# Side-chain requirements of a minibinder for a parabasalid calmodulin

The target was a putative calmodulin from Parabasalia, a member of a family of calcium-sensing proteins. The binding site lay mainly in its C-terminal lobe, where helices presented a hydrophobic surface of methionine, phenylalanine and aliphatic side chains, bordered by glutamates.

Target sequence: MTSAEDLNLTPEQIAEFREAFNIFDKDGDGRITAKELGTVMRSLGQNPSEAELQDMINEIDLDGNGTIEFDEFLYMMNRQMKEGDTEEEIKDAFRVFDKDGDGKITAAELAHIMKNLGEPLTQEEVDEMIAQADTNKDGIIDYGEFVHLMLTS

The binder was a helical protein of 88 residues, with the starting sequence: SNKEYAEYLAEKLKNLIRAGKATFKDAKRILRERFGYISYETKFVLLFAYLAVDNGSGMSDELLLKLMKATVQLAQIEKEEEEAAENN

The starting binder engaged this lobe chiefly through helices 3 and 4. Each trial mutated the best design so far, termed the baseline, and was judged against it. All structures, and all gains, losses and neutral effects, were computational estimates rather than measurements. Mutations always refer to the binder.

## 1. Tyr37→Val and Phe44→Asp

Tyr37, in a loop, had no steady target contact, whereas Phe44 in helix 3 lay against target Phe94, Phe97, Ile105 and Phe146. Replacing them with valine and aspartate, respectively, reduced predicted binding, and the baseline was kept. The variant could not be placed confidently on the target. A carboxylate in an aromatic pocket was a plausible cause, although the two mutations were not separated.

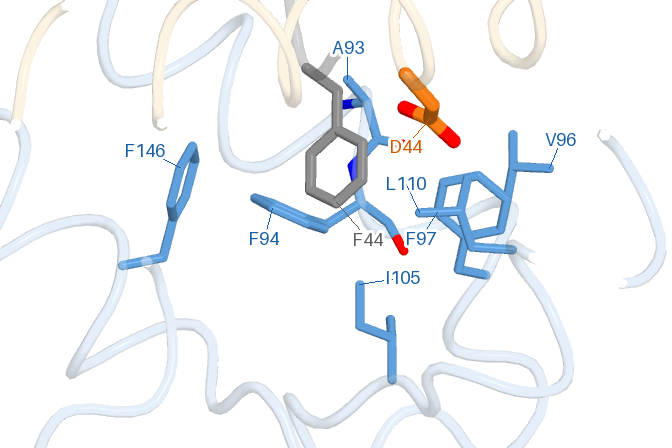
Phe44→Asp near target Phe94, Phe97, Ile105 and Phe146, with the old side chain in gray, the new one in orange and target residues in blue. Each close-up shows one of several predicted models, with close polar atoms joined by dashes; the discussion ignores those that don't recur across predictions.

## 2. Lys25→Arg

Lys25 in helix 2 formed a salt bridge with target Glu52. With arginine in its place, predicted binding was essentially unchanged, and the mutation was not adopted. Arg25 instead touched target Ser153 and hydrogen-bonded to its backbone, suggesting that the salt bridge was replaceable.

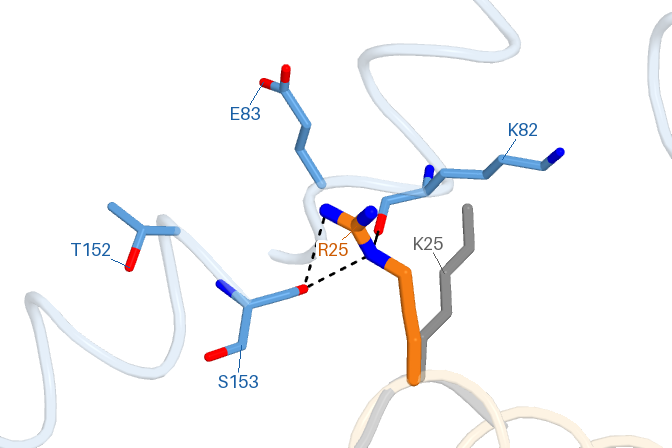
Lys25→Arg, with the old binder superimposed on the new pose, beside target Lys82, Glu83, Thr152 and Ser153.

## 3. Tyr37→Arg

The loop residue Tyr37, which lacked a stable partner on the target, was changed to arginine. The mutation was predicted to be tolerated but was not retained. Arg37 also found no partner. Elsewhere, binder Arg29 gained contact with target Glu52 and a salt bridge to Asp55, without evident benefit.

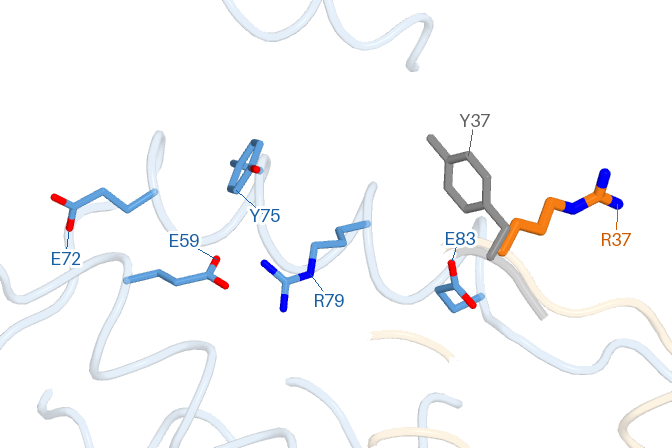
Tyr37→Arg with target Glu59, Glu72, Tyr75, Arg79 and Glu83.

## 4. Glu33→Gln

Glutamine removed the charge of Glu33, a helix 2 residue with no persistent target contact. Predicted binding was about unchanged, and the baseline stood. The modelled complex was uncertain, however, so no contacts could be offered to explain the result.

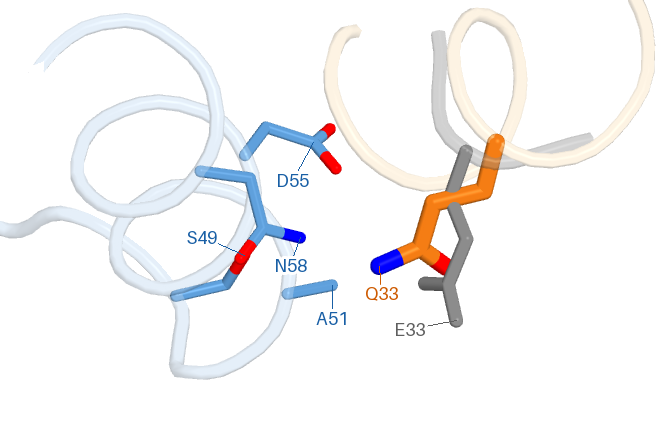
Glu33→Gln with target Ser49, Ala51, Asp55 and Asn58.

## 5. Arg32→Ala and Leu63→Lys

Arg32 in helix 2 touched target Glu83, while Leu63 in helix 4 rested against target Glu125, Glu128 and Met129. Their joint replacement by alanine and lysine was predicted to weaken binding and was discarded. No reliable binding arrangement emerged. Lysine may have suited the methionine poorly despite the neighbouring acids, but the loss of Arg32 could also have contributed.

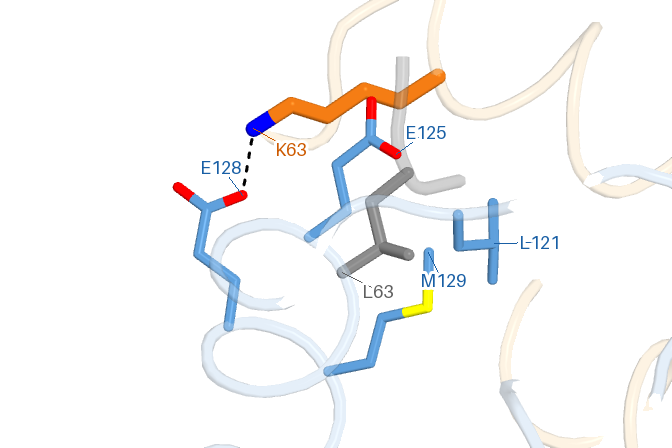
Leu63→Lys among target Leu121, Glu125, Glu128 and Met129.

## 6. Leu51→Asn

Leu51 in helix 3 contacted target Phe146 and Leu149. Substituting the polar asparagine left predicted binding unchanged, so leucine stayed. Asn51 only grazed target Gln132 and Leu149, implying that hydrophobic packing at this position was not essential.

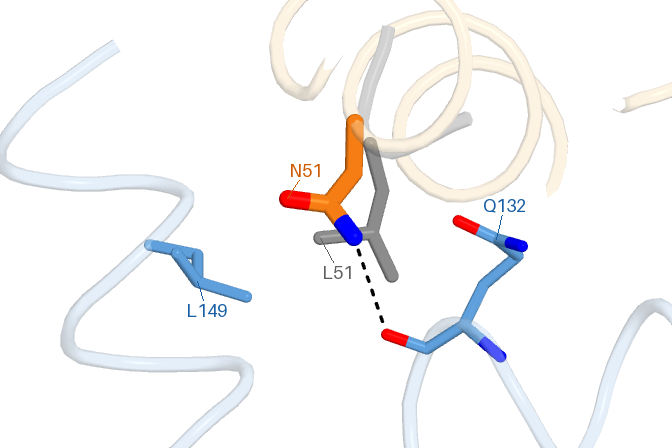
Leu51→Asn, with the old binder superimposed on the new pose, beside target Gln132 and Leu149.

## 7. Asn55→Gly

Asn55 in helix 3 hydrogen-bonded to the backbone of target Gln132. Removal of its side chain was predicted to be tolerated, though it was not carried forward. Gly55 kept only marginal contact with Gln132. The hydrogen bond probably contributed little, as is common where water can supply an alternative.

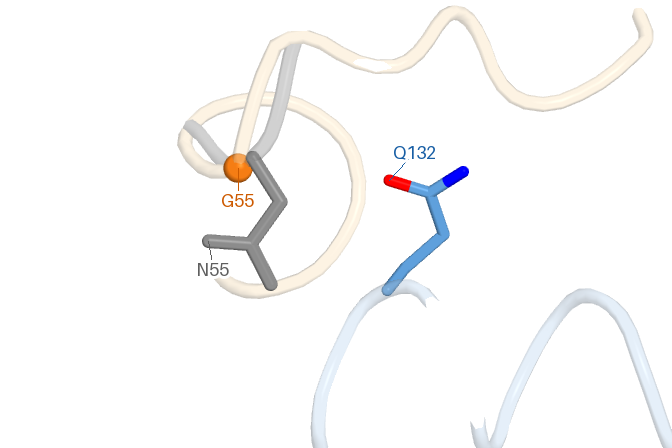
Asn55→Gly, with the old binder superimposed on the new pose, beside target Gln132.

## 8. Tyr37→Leu

Tyr37, with no consistent target contact from its loop, was next replaced by leucine. Predicted binding was unchanged, as was the baseline. Leu37 did not engage the target, and binder Phe24 lost its contact with target Met150. Acceptance of both arginine and leucine suggested that position 37 placed few demands on its side chain.

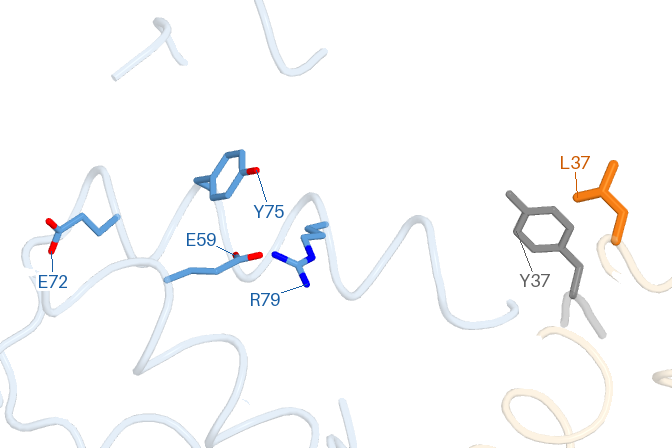
Tyr37→Leu with target Glu59, Glu72, Tyr75 and Arg79.

## 9. Leu67→Asp

Leu67 in helix 4 sat against target Met114 and Met129. Aspartate at this position was predicted to be damaging and was rejected. The variant had no well-defined position on the target. Burying a charge against methionines would carry a cost in lost hydration, which probably accounted for the result.

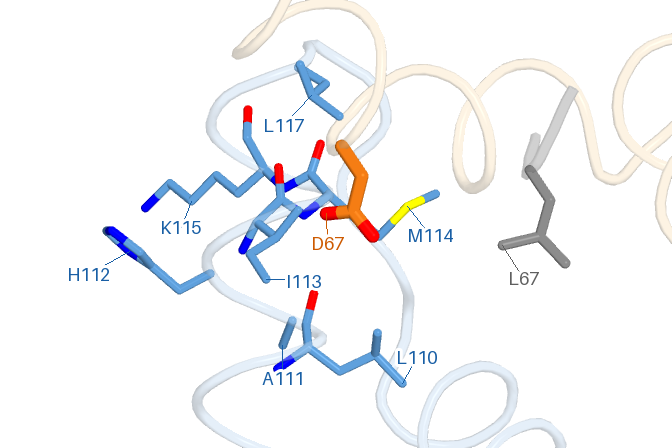
Leu67→Asp, superimposed on the earlier design's pose, near target Leu110, Ile113, Met114 and Leu117.

## 10. Met59→His

Met59, in the loop between helices 3 and 4, leaned on target Glu128. Histidine was predicted neither to strengthen nor to weaken binding appreciably, and was not kept. His59 scarcely reached Glu128, and the hydrogen bonds from binder Asn55 and Ser60 to target Gln132 and Glu128 disappeared. This edge of the interface therefore appeared permissive.

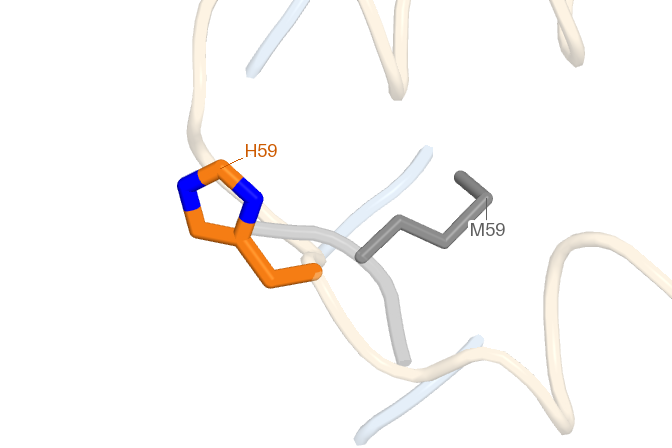
Met59→His, with the old binder superimposed on the new pose and no target residue near enough to be drawn.

## 11. Glu41→Ala

Glu41 in helix 3 lay against target Val96 and Phe97. Shortening it to alanine greatly improved predicted binding, and the variant became the baseline.

Ala41 kept the contact with Phe97, and the binder shifted on the target. Binder Phe24 moved from target Met150 to Ser153, binder Lys25 met target Asp55, and binder Tyr40 hydrogen-bonded to the backbone of target Gly84. Salt bridges from binder Lys25 and Lys28 to target Glu52 and Asp85 were lost. The likely explanation was that a methyl group suited the nonpolar patch far better than a carboxylate, enough to outweigh those losses. The effects of smaller size and lost charge could not be distinguished.

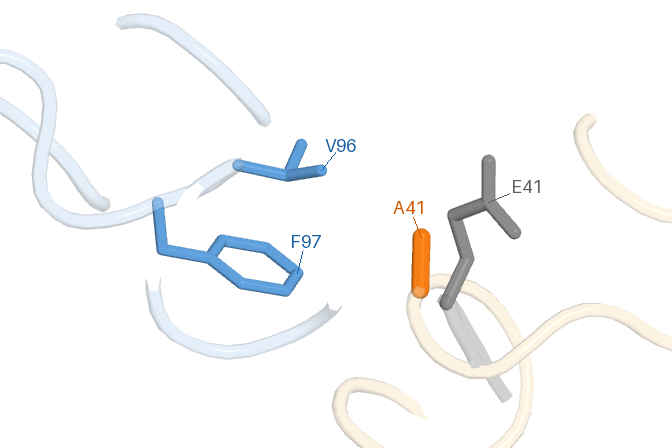
Glu41→Ala beside target Val96 and Phe97.

## 12. Leu67→Ile

Leu67, the helix 4 partner of target Met114 and Met129, was exchanged for its isomer isoleucine. This mutation was predicted to strengthen binding and joined Ala41 in the baseline. Ile67 packed against Met129, with which binder Leu63 also gained contact, while hydrogen bonds from binder Tyr40 and Ser57 to target Gly84 and Gln132 were lost. Together with the aspartate result, this suggested that the position required a hydrophobic residue, and that branching nearer the backbone fitted better around Met129.

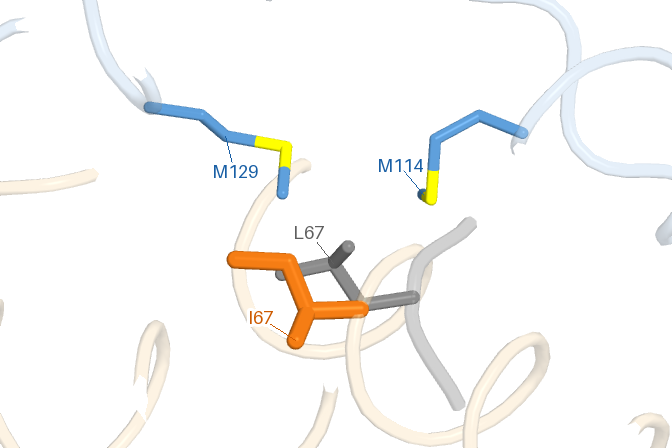
Leu67→Ile beside target Met114 and Met129.

## 13. Phe24→Tyr

In this baseline, Phe24 of helix 2 only brushed target Leu149. Adding a hydroxyl group left predicted binding unchanged, and phenylalanine was retained. Tyr24 rested on target Ser153, and binder Lys28 gained hydrogen bonds to the backbone of target Met150 and Ser153. These additional contacts at the target's C-terminus apparently counted for little.

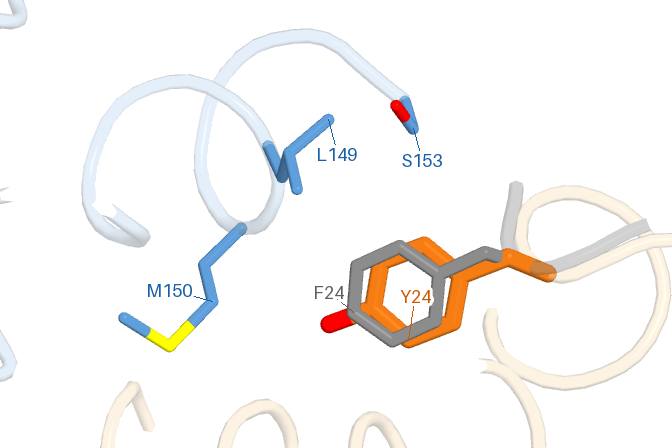
Phe24→Tyr near target Leu149, Met150 and Ser153.

## 14. Thr42→Val

Thr42 belonged to helix 3 but made no regular contact with the target. The similarly shaped valine was predicted to be tolerated, without displacing the baseline. Val42 likewise stayed out of the interface, which probably explained the neutral result, although binder Leu51 gained contact with target Phe146.

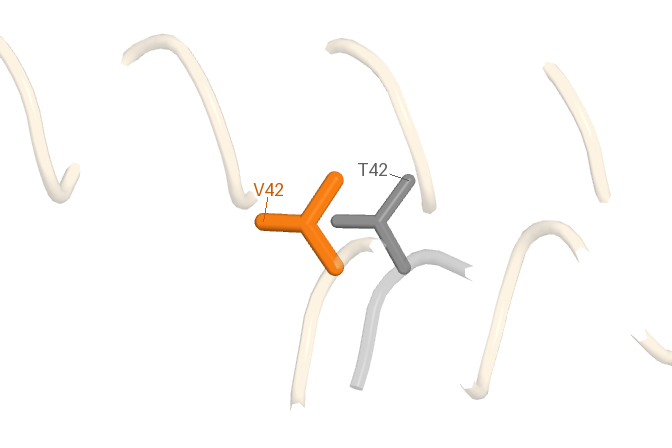
Thr42→Val, with no target residue near enough to be drawn.

## 15. Ala70→Lys

Ala70 in helix 4 fitted against target Met114 and Leu117. Predicted binding was greatly reduced when it became lysine, so alanine was preserved. No dependable model of the complex was obtained. A long, charged side chain probably could not be accommodated where a methyl group had met a hydrophobic surface.

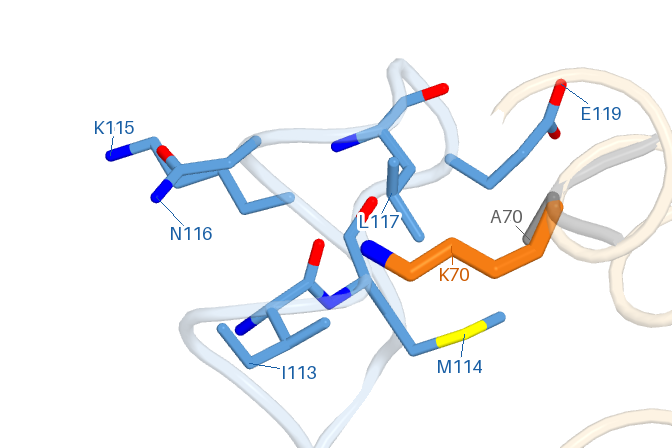
Ala70→Lys, superimposed on the earlier design's pose, near target Met114, Leu117 and Glu119.

## 16. Phe48→Ile

Phe48 in helix 3 contacted target Met129 and Ile141. The smaller isoleucine was predicted to be advantageous and entered the baseline. Ile48 lay against target Met129 and Gln132. Binder Phe44 gained contact with target Ala133 as binder Leu51 lost it, and binder Leu63 withdrew from target Met129. Reducing bulk while remaining nonpolar may have let helix 3 settle more favourably around Phe44.

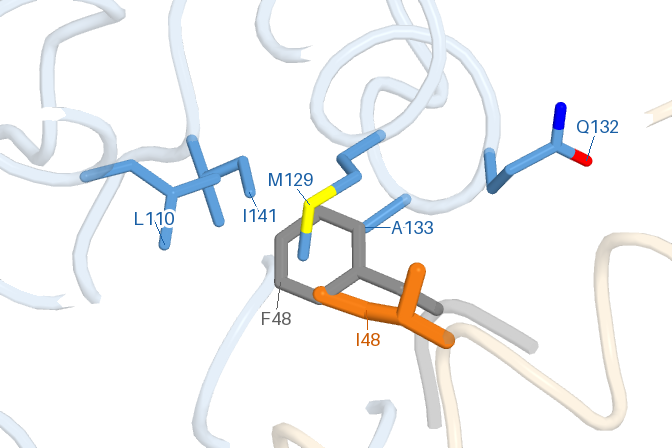
Phe48→Ile among target Leu110, Met129, Gln132, Ala133 and Ile141.

## 17. Lys25→Glu and Glu82→Arg

Two charges were reversed, at Lys25 in helix 2 and Glu82 in helix 4, neither of which held a steady target contact in this baseline. Predicted binding was improved, and both mutations were adopted. Glu25 made only glancing contact with target Ser153, and Arg82 had no stable partner, so the contacts did not explain the gain. Longer-range electrostatics may have contributed, but neither mutation could be credited individually.

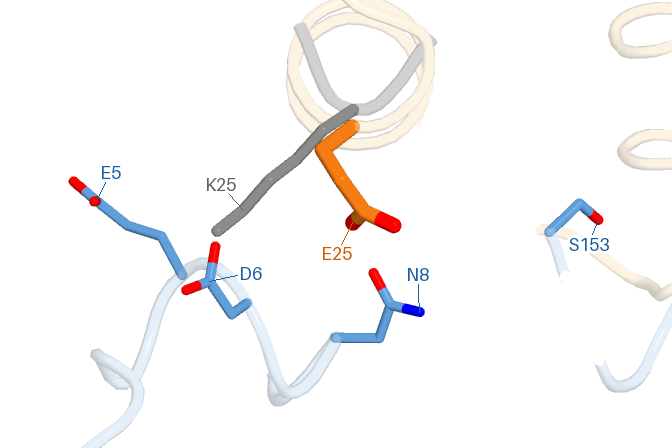
Lys25→Glu with target Glu5, Asp6, Asn8 and Ser153.

## The resulting design and the preferences of the target

The best design carried Lys25→Glu, Glu41→Ala, Phe48→Ile, Leu67→Ile and Glu82→Arg. Its predicted binding was greatly improved over the start, and its interface was modelled with confidence.

Final sequence: SNKEYAEYLAEKLKNLIRAGKATFEDAKRILRERFGYISYATKFVLLIAYLAVDNGSGMSDELLLKIMKATVQLAQIEKEEREAAENN

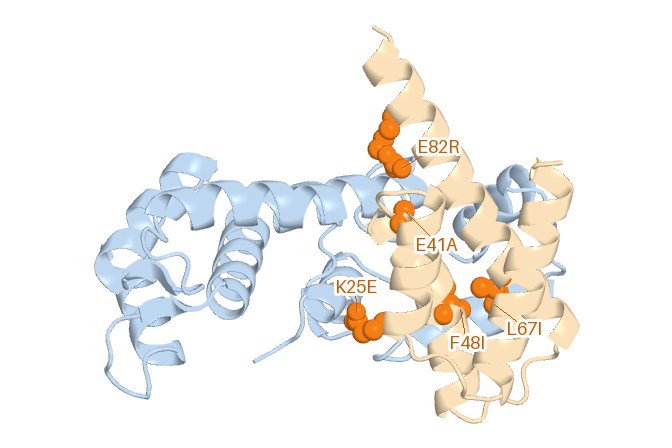
The final complex, with the target in pale blue, the binder in pale orange and side chains differing from the start as orange spheres.

The predictions favoured a nonpolar face on binder helices 3 and 4, with side-chain size matched to each position. Alanine suited position 41, against target Ala93, Val96 and Phe97, and position 70, against target Met114 and Leu117. Isoleucine was preferred at positions 48 and 67, both against target Met129. The aromatic binder residues Tyr40 and Phe44 packed broadly, the former on target Thr86, Glu89, Ile90 and Met150, and the latter on target Phe97, Ala133, Ile141, Phe146 and Met150, although neither was mutated alone.

At the rim, binder Lys66 formed a salt bridge with target Glu125, but its importance was untested. Single mutations at binder positions 24, 25, 37, 42, 51, 55 and 59 had little predicted effect, even when hydrogen bonds or salt bridges changed. What the predictions most clearly disfavoured was charge against the hydrophobic surface: glutamate at 41, aspartate at 67 and lysine at 70, with less certain evidence from paired mutations against aspartate at 44 and lysine at 63.